# A nanobody against a UspA domain from Jeongeupia

Target, a UspA domain-containing protein from Jeongeupia (possibly a single domain of it): MTTILVPVDGSRQSMNAVEAALDFADYQPFDRLVLLNVQVPIVRGRSFMTDADVLAIYKAEADRAFEDACKTLEARGVRFEALAQPGPVAETIVRVAGEIGADHIYMGTRGYGAAISAMLGSVAGKVVGLSDLPVTLVN

Starting nanobody: QVQLQESGGGLVQAGGSLRLSCAASGNIFSISFMGWYRQAPGKEREFVAAIAWDDLTAYADSVKGRFTISRDNAKNTVYLQMNSLKPEDTAVYYCASFNNRYWGQGTQVTVSS

Computed backbone of the complex, before any changes:
């Protein structure tokens, strides 16, 4: 059983990573694809918010992050799982990869909101440095 | 495709309890966001409860303290424990997955006075 982890944040680069995993499947097949959206916990302004407010924000962020990936995977008839997890982004990606027994990580070189001039986002760089798994970075 | 199957509805007297189950199958496993909604005859579908990762839940004001949402990830199942039921809780109850992209067929809950 081959499991791949694809972190997504709704950016074009994360979608490129999803597409690359699918395009490359003829050469590196997989049995299980897990989408991961890592959510940084809300700290600023939290005292003015109900739990329902916080959950609605997290859900909206996850919905945005997953939407295009889910549409693509469904259209291609590919089985997948979608997880939203709180924590520091790179560290959470590596932790979840270990917990699900992932064999490979596909991710964008930059994420949502990264500066256009950046060649490699800080998350991607950290994941490469922290992971014992193969990591494919997709522009 | 993802399929959601509700069960556990039925007829109960006011003050009674029911436990609804929603089993997920198909392409989504280990769903992070699940919710319950309900629709009474002639009314719009309304939010009842939602659950994200284990520690975060939300409830409509009308059901707080009486309803509890929970899930068992090993069984891909979400539950809605409904206590102290009232006639105004009478509705078809639907479960839904993240982004409300997947809905179950609904299960009827009828609370008699």
């Amino acid at each position: 059983m081959t499991t791949i982890l694809v972190p997504v944040d709704g950016s074009r680069q994360s979608m490129n990573a999803v597409e690359a995993a699918l395009d490359f499947a003829d050469y590196q097949p997989f049995d299980r694809l897990v989408l991961l959206n890592v959510q940084v916990p809300i700290v600023r302004g939290r005292s003015f918010m109900t739990d329902a407010d916080v959950l609605a924000i997290y859900k909206a962020e996850a919905d945005r992050a997953f939407e295009d990936a889910c549409k693509t995977l469904e259209a291609r008839g590919v089985r997948f799982e979608a997880l939203a997890q709180p924590g520091p982004v790179a560290e959470t990606i590596v932790r979840v990869a270990g917990e699900i027994g992932a064999d490979h990580i596909y991710m964008g070189t930059r994420g949502y909101g990264a500066a256009i001039s950046a060649m490699l986002g800080s998350v991607a760089g950290k994941v490469v440095g922290l992971s014992d798994l193969p990591v494919t970075l997709v522009n | 495709q993802v399929q959601l199957q509700e069960s556990g509805g039925g007829l109960v007297q006011a003050g009674g309890s029911l436990r609804l189950s929603c089993a997920a199958s198909g392409n989504i496993f280990s769903i992070s966001f699940m919710g319950w909604y309900r629709q009474a005859p002639g009314k719009e579908r309304e939010f009842v409860a939602a659950i994200a990762w284990d520690d975060l839940t939300a409830y409509a004001d009308s059901v707080k303290g009486r309803f509890t949402i929970s899930r068992d990830n090993a069984k891909n199942t979400v539950y809605l424990q409904m206590n102290s039921l009232k006639p105004e809780d009478t509705a078809v109850y639907y479960c839904a997955s993240f982004n409300n992209r997947y809905w179950g067929q609904g299960t009827q809950v009828t609370v008699s006075s």

The site combines a helical face of the target, running from D51 to E74, with a neighbouring stretch from R79 to P86 that is mostly strand. The binder's CDR1 lies mainly along that stretch, CDR2 covers the early part of the helical face and reaches Q39, and CDR3 meets the later part. Both chains are numbered sequentially, without antibody numbering conventions.

All structures and effects on binding described here are computed, and none has been measured at the bench. Each mutant is compared with the parent, meaning the best design so far. Changes always refer to binder residues.

## CDR1 and the target's strand

The mutant combining S32N in CDR1 with N100Y in CDR3 is predicted to be neutral. Binder S32 rests against target L83 and A84 and hydrogen-bonds to the A84 backbone, whereas asparagine only grazes this strand. Tyrosine at 100 finds no lasting partner in place of a marginal contact with target K59. The lost hydrogen bond carries no evident net cost, and the parent stays.

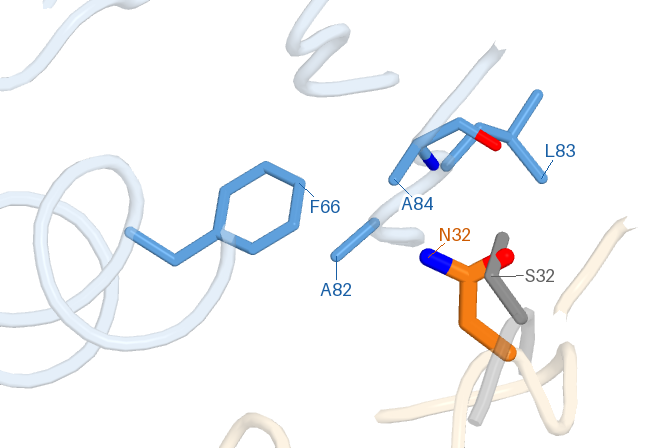
S32N beside target F66, A82, L83 and A84, with the old side chain gray, the new one orange and target residues blue, as in all close-ups. In every panel, a dashed line is a polar contact in that particular model; the description keeps to bonds found in a majority of the models.

Pairing I28T with S32W is predicted to improve binding. Tryptophan gives up the serine's hydrogen bond but lies against target Q39, A84 and Q85, while position 28 goes from brushing target F80 to no persistent contact. Binder F98 also leaves target A82. The broad indole ring plausibly supplies the gain, though the changes are not separated. Both are carried forward.

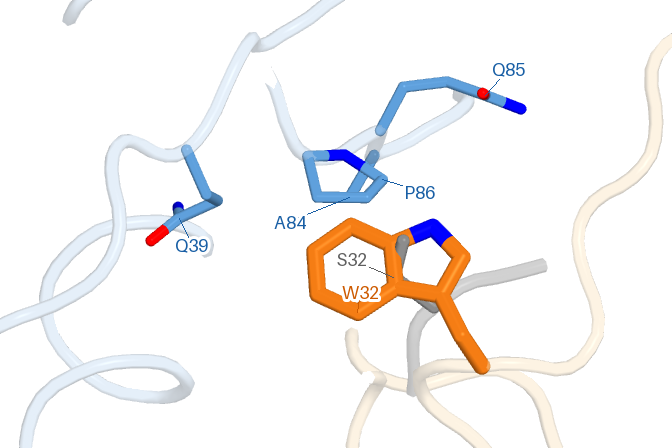
S32W near target Q39, A84, Q85 and P86, with the old binder laid onto the new pose.

## The helical face

N99L with R101L, both in CDR3, is predicted to impair binding. Leucine at 99 turns a loose contact into packing against target F66. Leucine at 101, however, loses the arginine's salt bridge to target E74 and its contact with C70. The missing charge pair probably outweighs the new nonpolar contact, and the parent is retained.

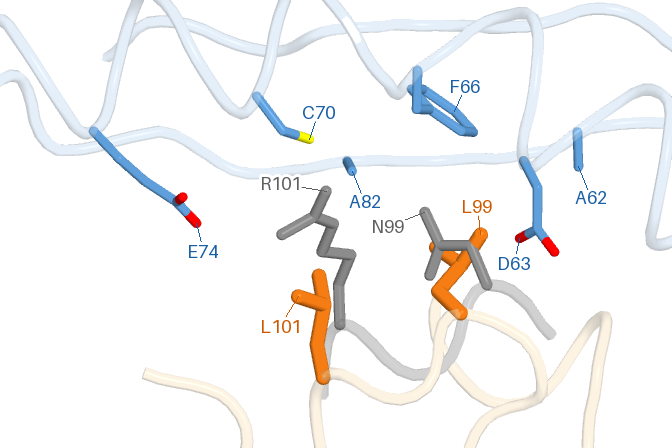
N99L and R101L with target A62, D63, F66, C70, E74 and A82.

The combination of F33L and F98D is predicted to be deleterious, and its placement on the target is uncertain. In the parent, F33 meets target Q39 and Y58, and F98 meets Y58 and K59. Removing both rings and introducing a charge could disrupt this packing, but the new contacts cannot be read reliably. Neither change is kept.

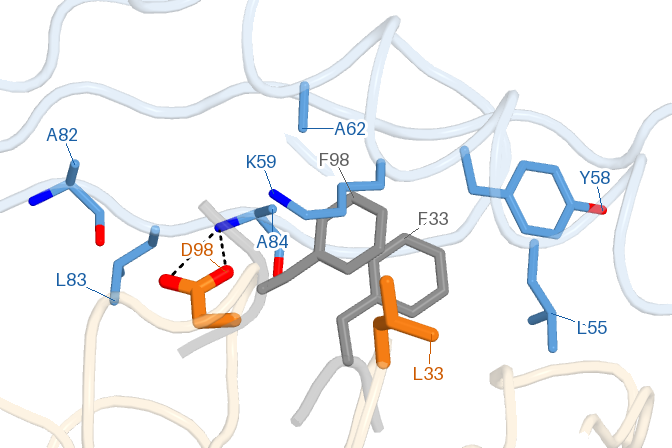
F98D and F33L among target L55, Y58, K59, A62, A82, L83 and A84.

A52V with R101I is also predicted to impair binding, again without a trustworthy pose. Binder A52, in CDR2, touches target L55 in the parent, and R101 pairs with E74. Isoleucine cannot form that salt bridge, which offers one explanation, while the valine's effect remains unknown. The parent stands.

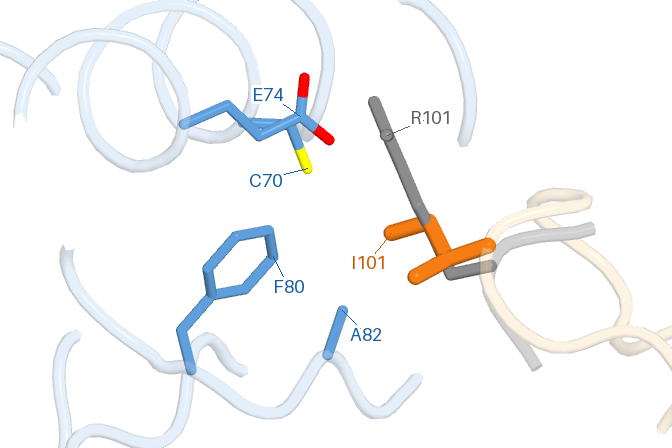
R101I near target C70, E74, F80 and A82.

Introducing A52M and N99M is predicted to be beneficial. M52 reaches past target L55 to Y58, and M99 settles against D63, F66 and E67. Methionine is long and flexible, which may let it follow the uneven helical surface. The pose also shifts: binder W32 gains target A62 and F66, and binder Q1 hydrogen-bonds to the F80 backbone. The credit cannot be divided, and this double mutant becomes the parent.

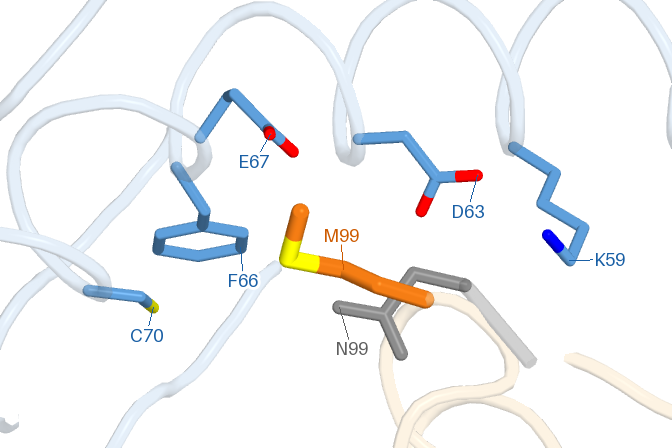
N99M against target K59, D63, F66, E67 and C70, with the old binder superimposed on the new pose.

## CDR1 at target E81

On its own, F29S is predicted to improve binding. The phenylalanine lies across target E81 and L83, and the serine replaces that packing with a hydrogen bond to E81. A hydroxyl may suit the carboxylate better than a bulky ring does, or the ring may simply fit poorly here. S29 is adopted.

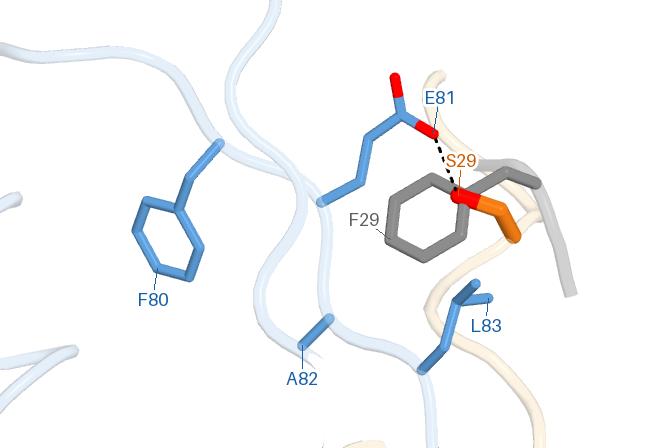
F29S beside target F80, E81, A82 and L83.

## CDR2 around target L55 and Y58

I51M together with M52W is predicted to impair binding severely. Position 51 only skims target L55 with either residue. W52 keeps the methionine's contacts with L55, Y58 and K59, adds A62 and hydrogen-bonds to Q39, but its binder neighbour W53 loses target Q85. The rigid ring may crowd that neighbour, so added contacts need not mean a better fit. The mutant is discarded.

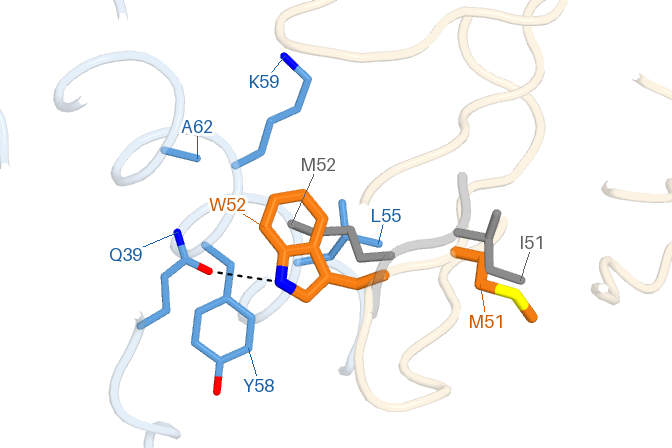
M52W and I51M with target Q39, L55, Y58, K59 and A62.

A large loss of binding is predicted for W53S with R101L. Binder W53 spans target Q39, Y58 and A84 to P86, linking helix and strand, and serine holds none of these. Leucine at 101 again loses the E74 salt bridge. Binder W32 gains target K59 but loses a hydrogen bond to the A82 backbone, and M52 and L56 shed contacts, suggesting a wider loosening. The parent is unchanged.

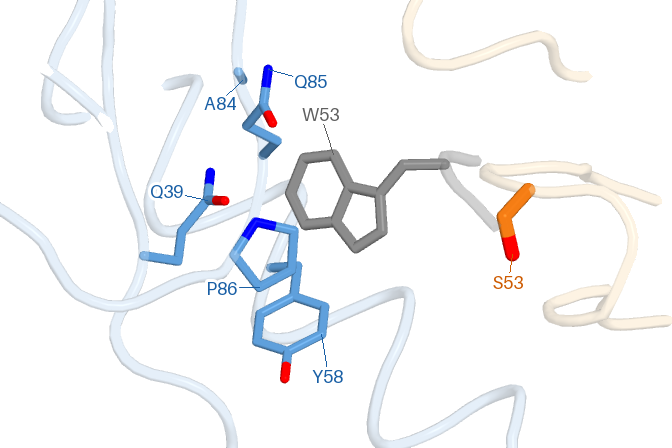
W53S facing target Q39, Y58, A84, Q85 and P86.

The pair D55V and T57R is predicted to be beneficial. Binder V55 lightly touches target D51, where the aspartate has no stable contact, and R57 stays as loosely placed against target D51, A52 and L55 as the threonine. These contacts explain little. Removing a negative charge and adding a positive one near D51 may help electrostatically. Both changes pass into the parent.

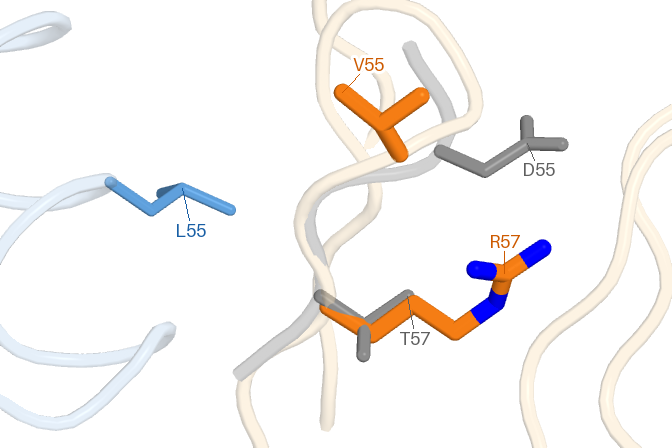
T57R and D55V near target L55.

L56Y with R101L is predicted to be deleterious. Tyrosine covers the same target residues as leucine, namely D51, V54, L55 and Y58. At 101, salt bridges to target E67 and E74 give way to a faint touch on E74. That loss is the likelier cause, although a cost from tyrosine is not excluded. Neither change is retained.

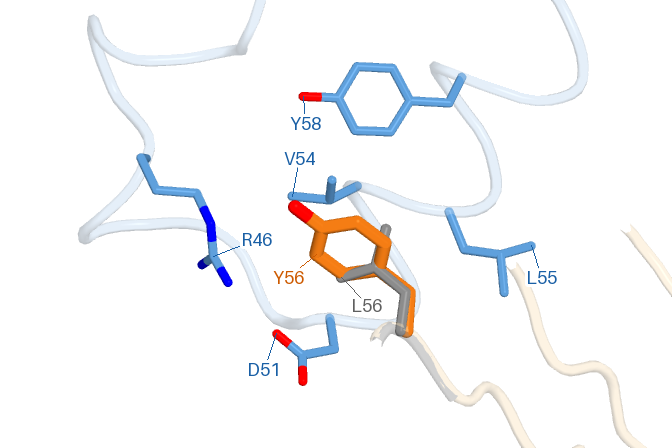
L56Y against target R46, D51, V54, L55 and Y58.

## Between helix and strand

Restoring two starting residues, through W32S and M99N, is predicted to impair binding greatly. W32 bridges target A62 and F66 on the helix to L83 and A84 on the strand, and hydrogen-bonds to the A82 backbone. Serine retains only A84, with a backbone hydrogen bond there. N99 keeps target D63 but loses F66 and E67. Both small polar residues apparently leave nonpolar surface uncovered, and the parent keeps W32 and M99.

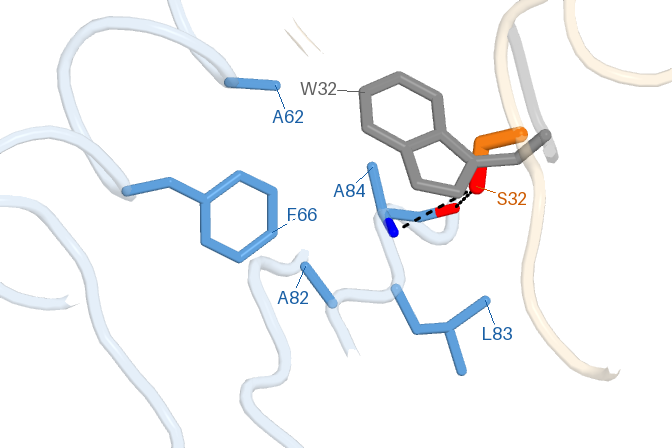
W32S with target A62, F66, A82, L83 and A84.

For N27Y with W53A, the predicted effect is strongly deleterious. Binder N27 hydrogen-bonds to the target F80 backbone and touches E81, whereas tyrosine lies against G77 and R79. A53 keeps just a trace of contact with target A84, losing the tryptophan's packing and its hydrogen bond to that backbone. Hydrogen bonds from binder S29 and W32 disappear too. Either change could contribute, and both are dropped.

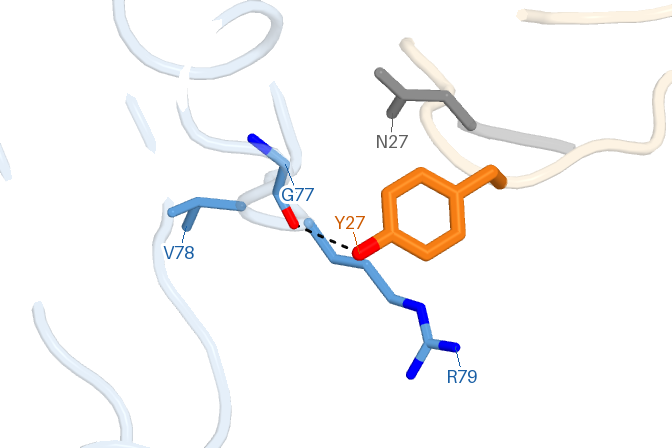
N27Y near target G77, V78 and R79, with the old binder overlaid on the new pose.

S29L combined with F33W is predicted to improve binding. Leucine trades the hydrogen bond to target E81 for packing against V34, E81 and L83. W33 keeps target K59 but loses the phenylalanine's contact with L55. Leucine may fit the nonpolar strand surface better than the earlier phenylalanine, though W33 could share the credit. This mutant is the new parent.

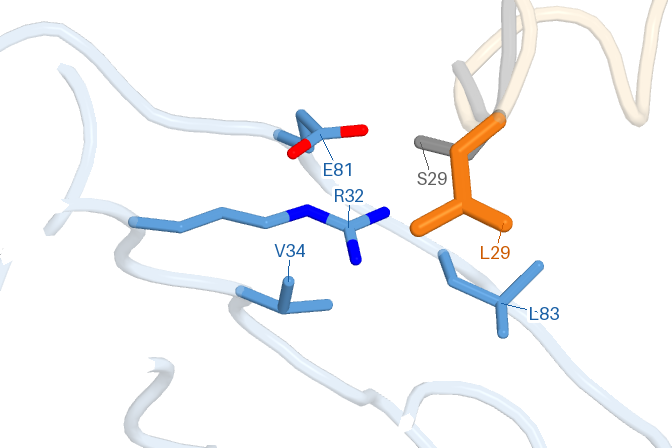
S29L beside target R32, V34, E81 and L83.

W53R with N100F is predicted to impair binding sharply. Arginine merely brushes target Q85, so a long charged chain seems a poor substitute for the flat indole. F100 rests against target K59 but cannot make the asparagine's hydrogen bond to it. The pose shifts, with binder L29 leaving target V34 and E81, and binder S30 losing its hydrogen bond to the A82 backbone. The parent is kept.

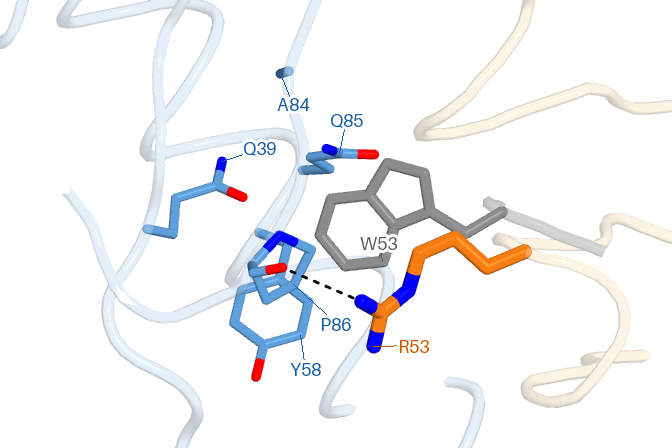
W53R with target Q39, Y58, A84, Q85 and P86.

## The flanks of the site

The single change L29I is predicted to be neutral. Isoleucine keeps target V34 and E81 and lets go of L83, suggesting that the branching of this aliphatic side chain matters little. L29 remains.

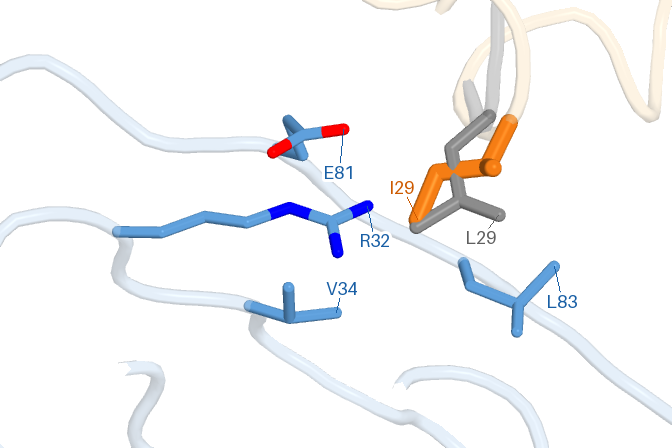
L29I near target R32, V34, E81 and L83.

S30K with A50V is predicted to be deleterious. Lysine loses the serine's hydrogen bond to the target A82 backbone and finds no other partner, while valine touches target L55 just as alanine does. Binder T28 gains hydrogen bonds to target R32 and E81, but binder M52 and N100 lose K59, and M99 loses E67. The gains on the strands apparently fail to offset these losses, so the parent stays.

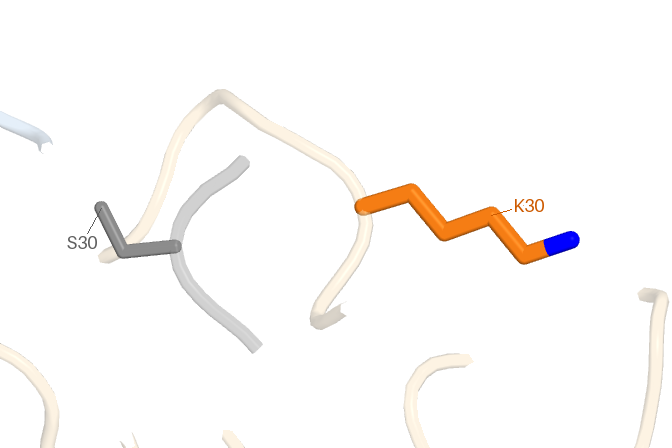
S30K with the old binder laid onto the new pose and no target residue close enough to draw.

L56S alone is predicted to cause a large drop in binding. Leucine covers target V54, L55 and Y58, while serine scarcely reaches L55, and binder N100 also loses its hydrogen bond to K59. This hydrophobic patch appears to need a sizeable nonpolar partner, and L56 is retained.

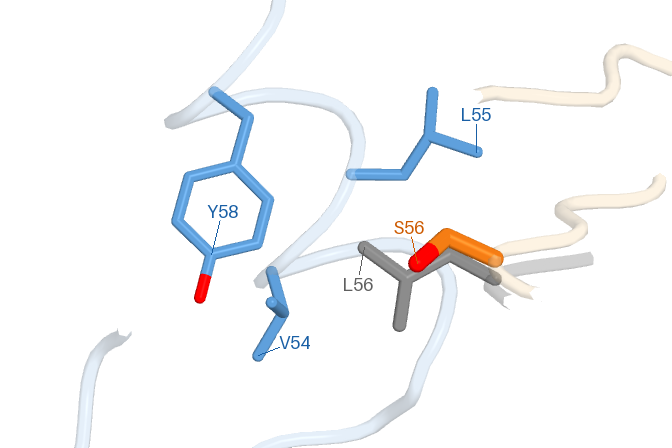
L56S facing target V54, L55 and Y58.

## What the target asks of a binder

The best design carries I28T, F29L, S32W, F33W, A52M, D55V, T57R and N99M. It is predicted to bind far better than the starting nanobody, with a confidently modelled interface.

Its sequence: QVQLQESGGGLVQAGGSLRLSCAASGNTLSIWWMGWYRQAPGKEREFVAAIMWDVLRAYADSVKGRFTISRDNAKNTVYLQMNSLKPEDTAVYYCASFMNRYWGQGTQVTVSS

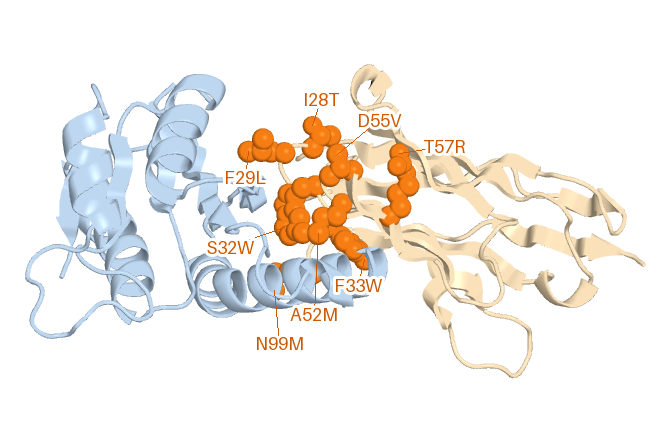
The whole final complex, with the target pale blue, the binder pale orange and side chains that differ from the start as orange spheres.

The predictions favor a broad nonpolar surface joining the target's helix to its strand. Binder W32 and W53 form the bridges, each adding a hydrogen bond to the strand backbone. Along the helix, L56 covers target V54, L55 and Y58, flexible methionines fit at 52 and 99, and aromatic W33 and F98 meet K59 and F66 respectively. Binder position 29 accepts leucine or isoleucine, and even serine is preferred to phenylalanine.

Polar contacts surround this core: binder N27 and S30 bond to the target backbone, N100 to K59, and R101 pairs with E74. Every mutant lacking R101 fares worse, although each carries a second change.

The predictions argue against serine at 56, small or charged replacements for W53, and reverting 32 and 99 together. Tryptophan at 52, lysine at 30 and uncharged residues at 101 also look unfavorable. Of these warnings, only the one at position 56 rests on an isolated change.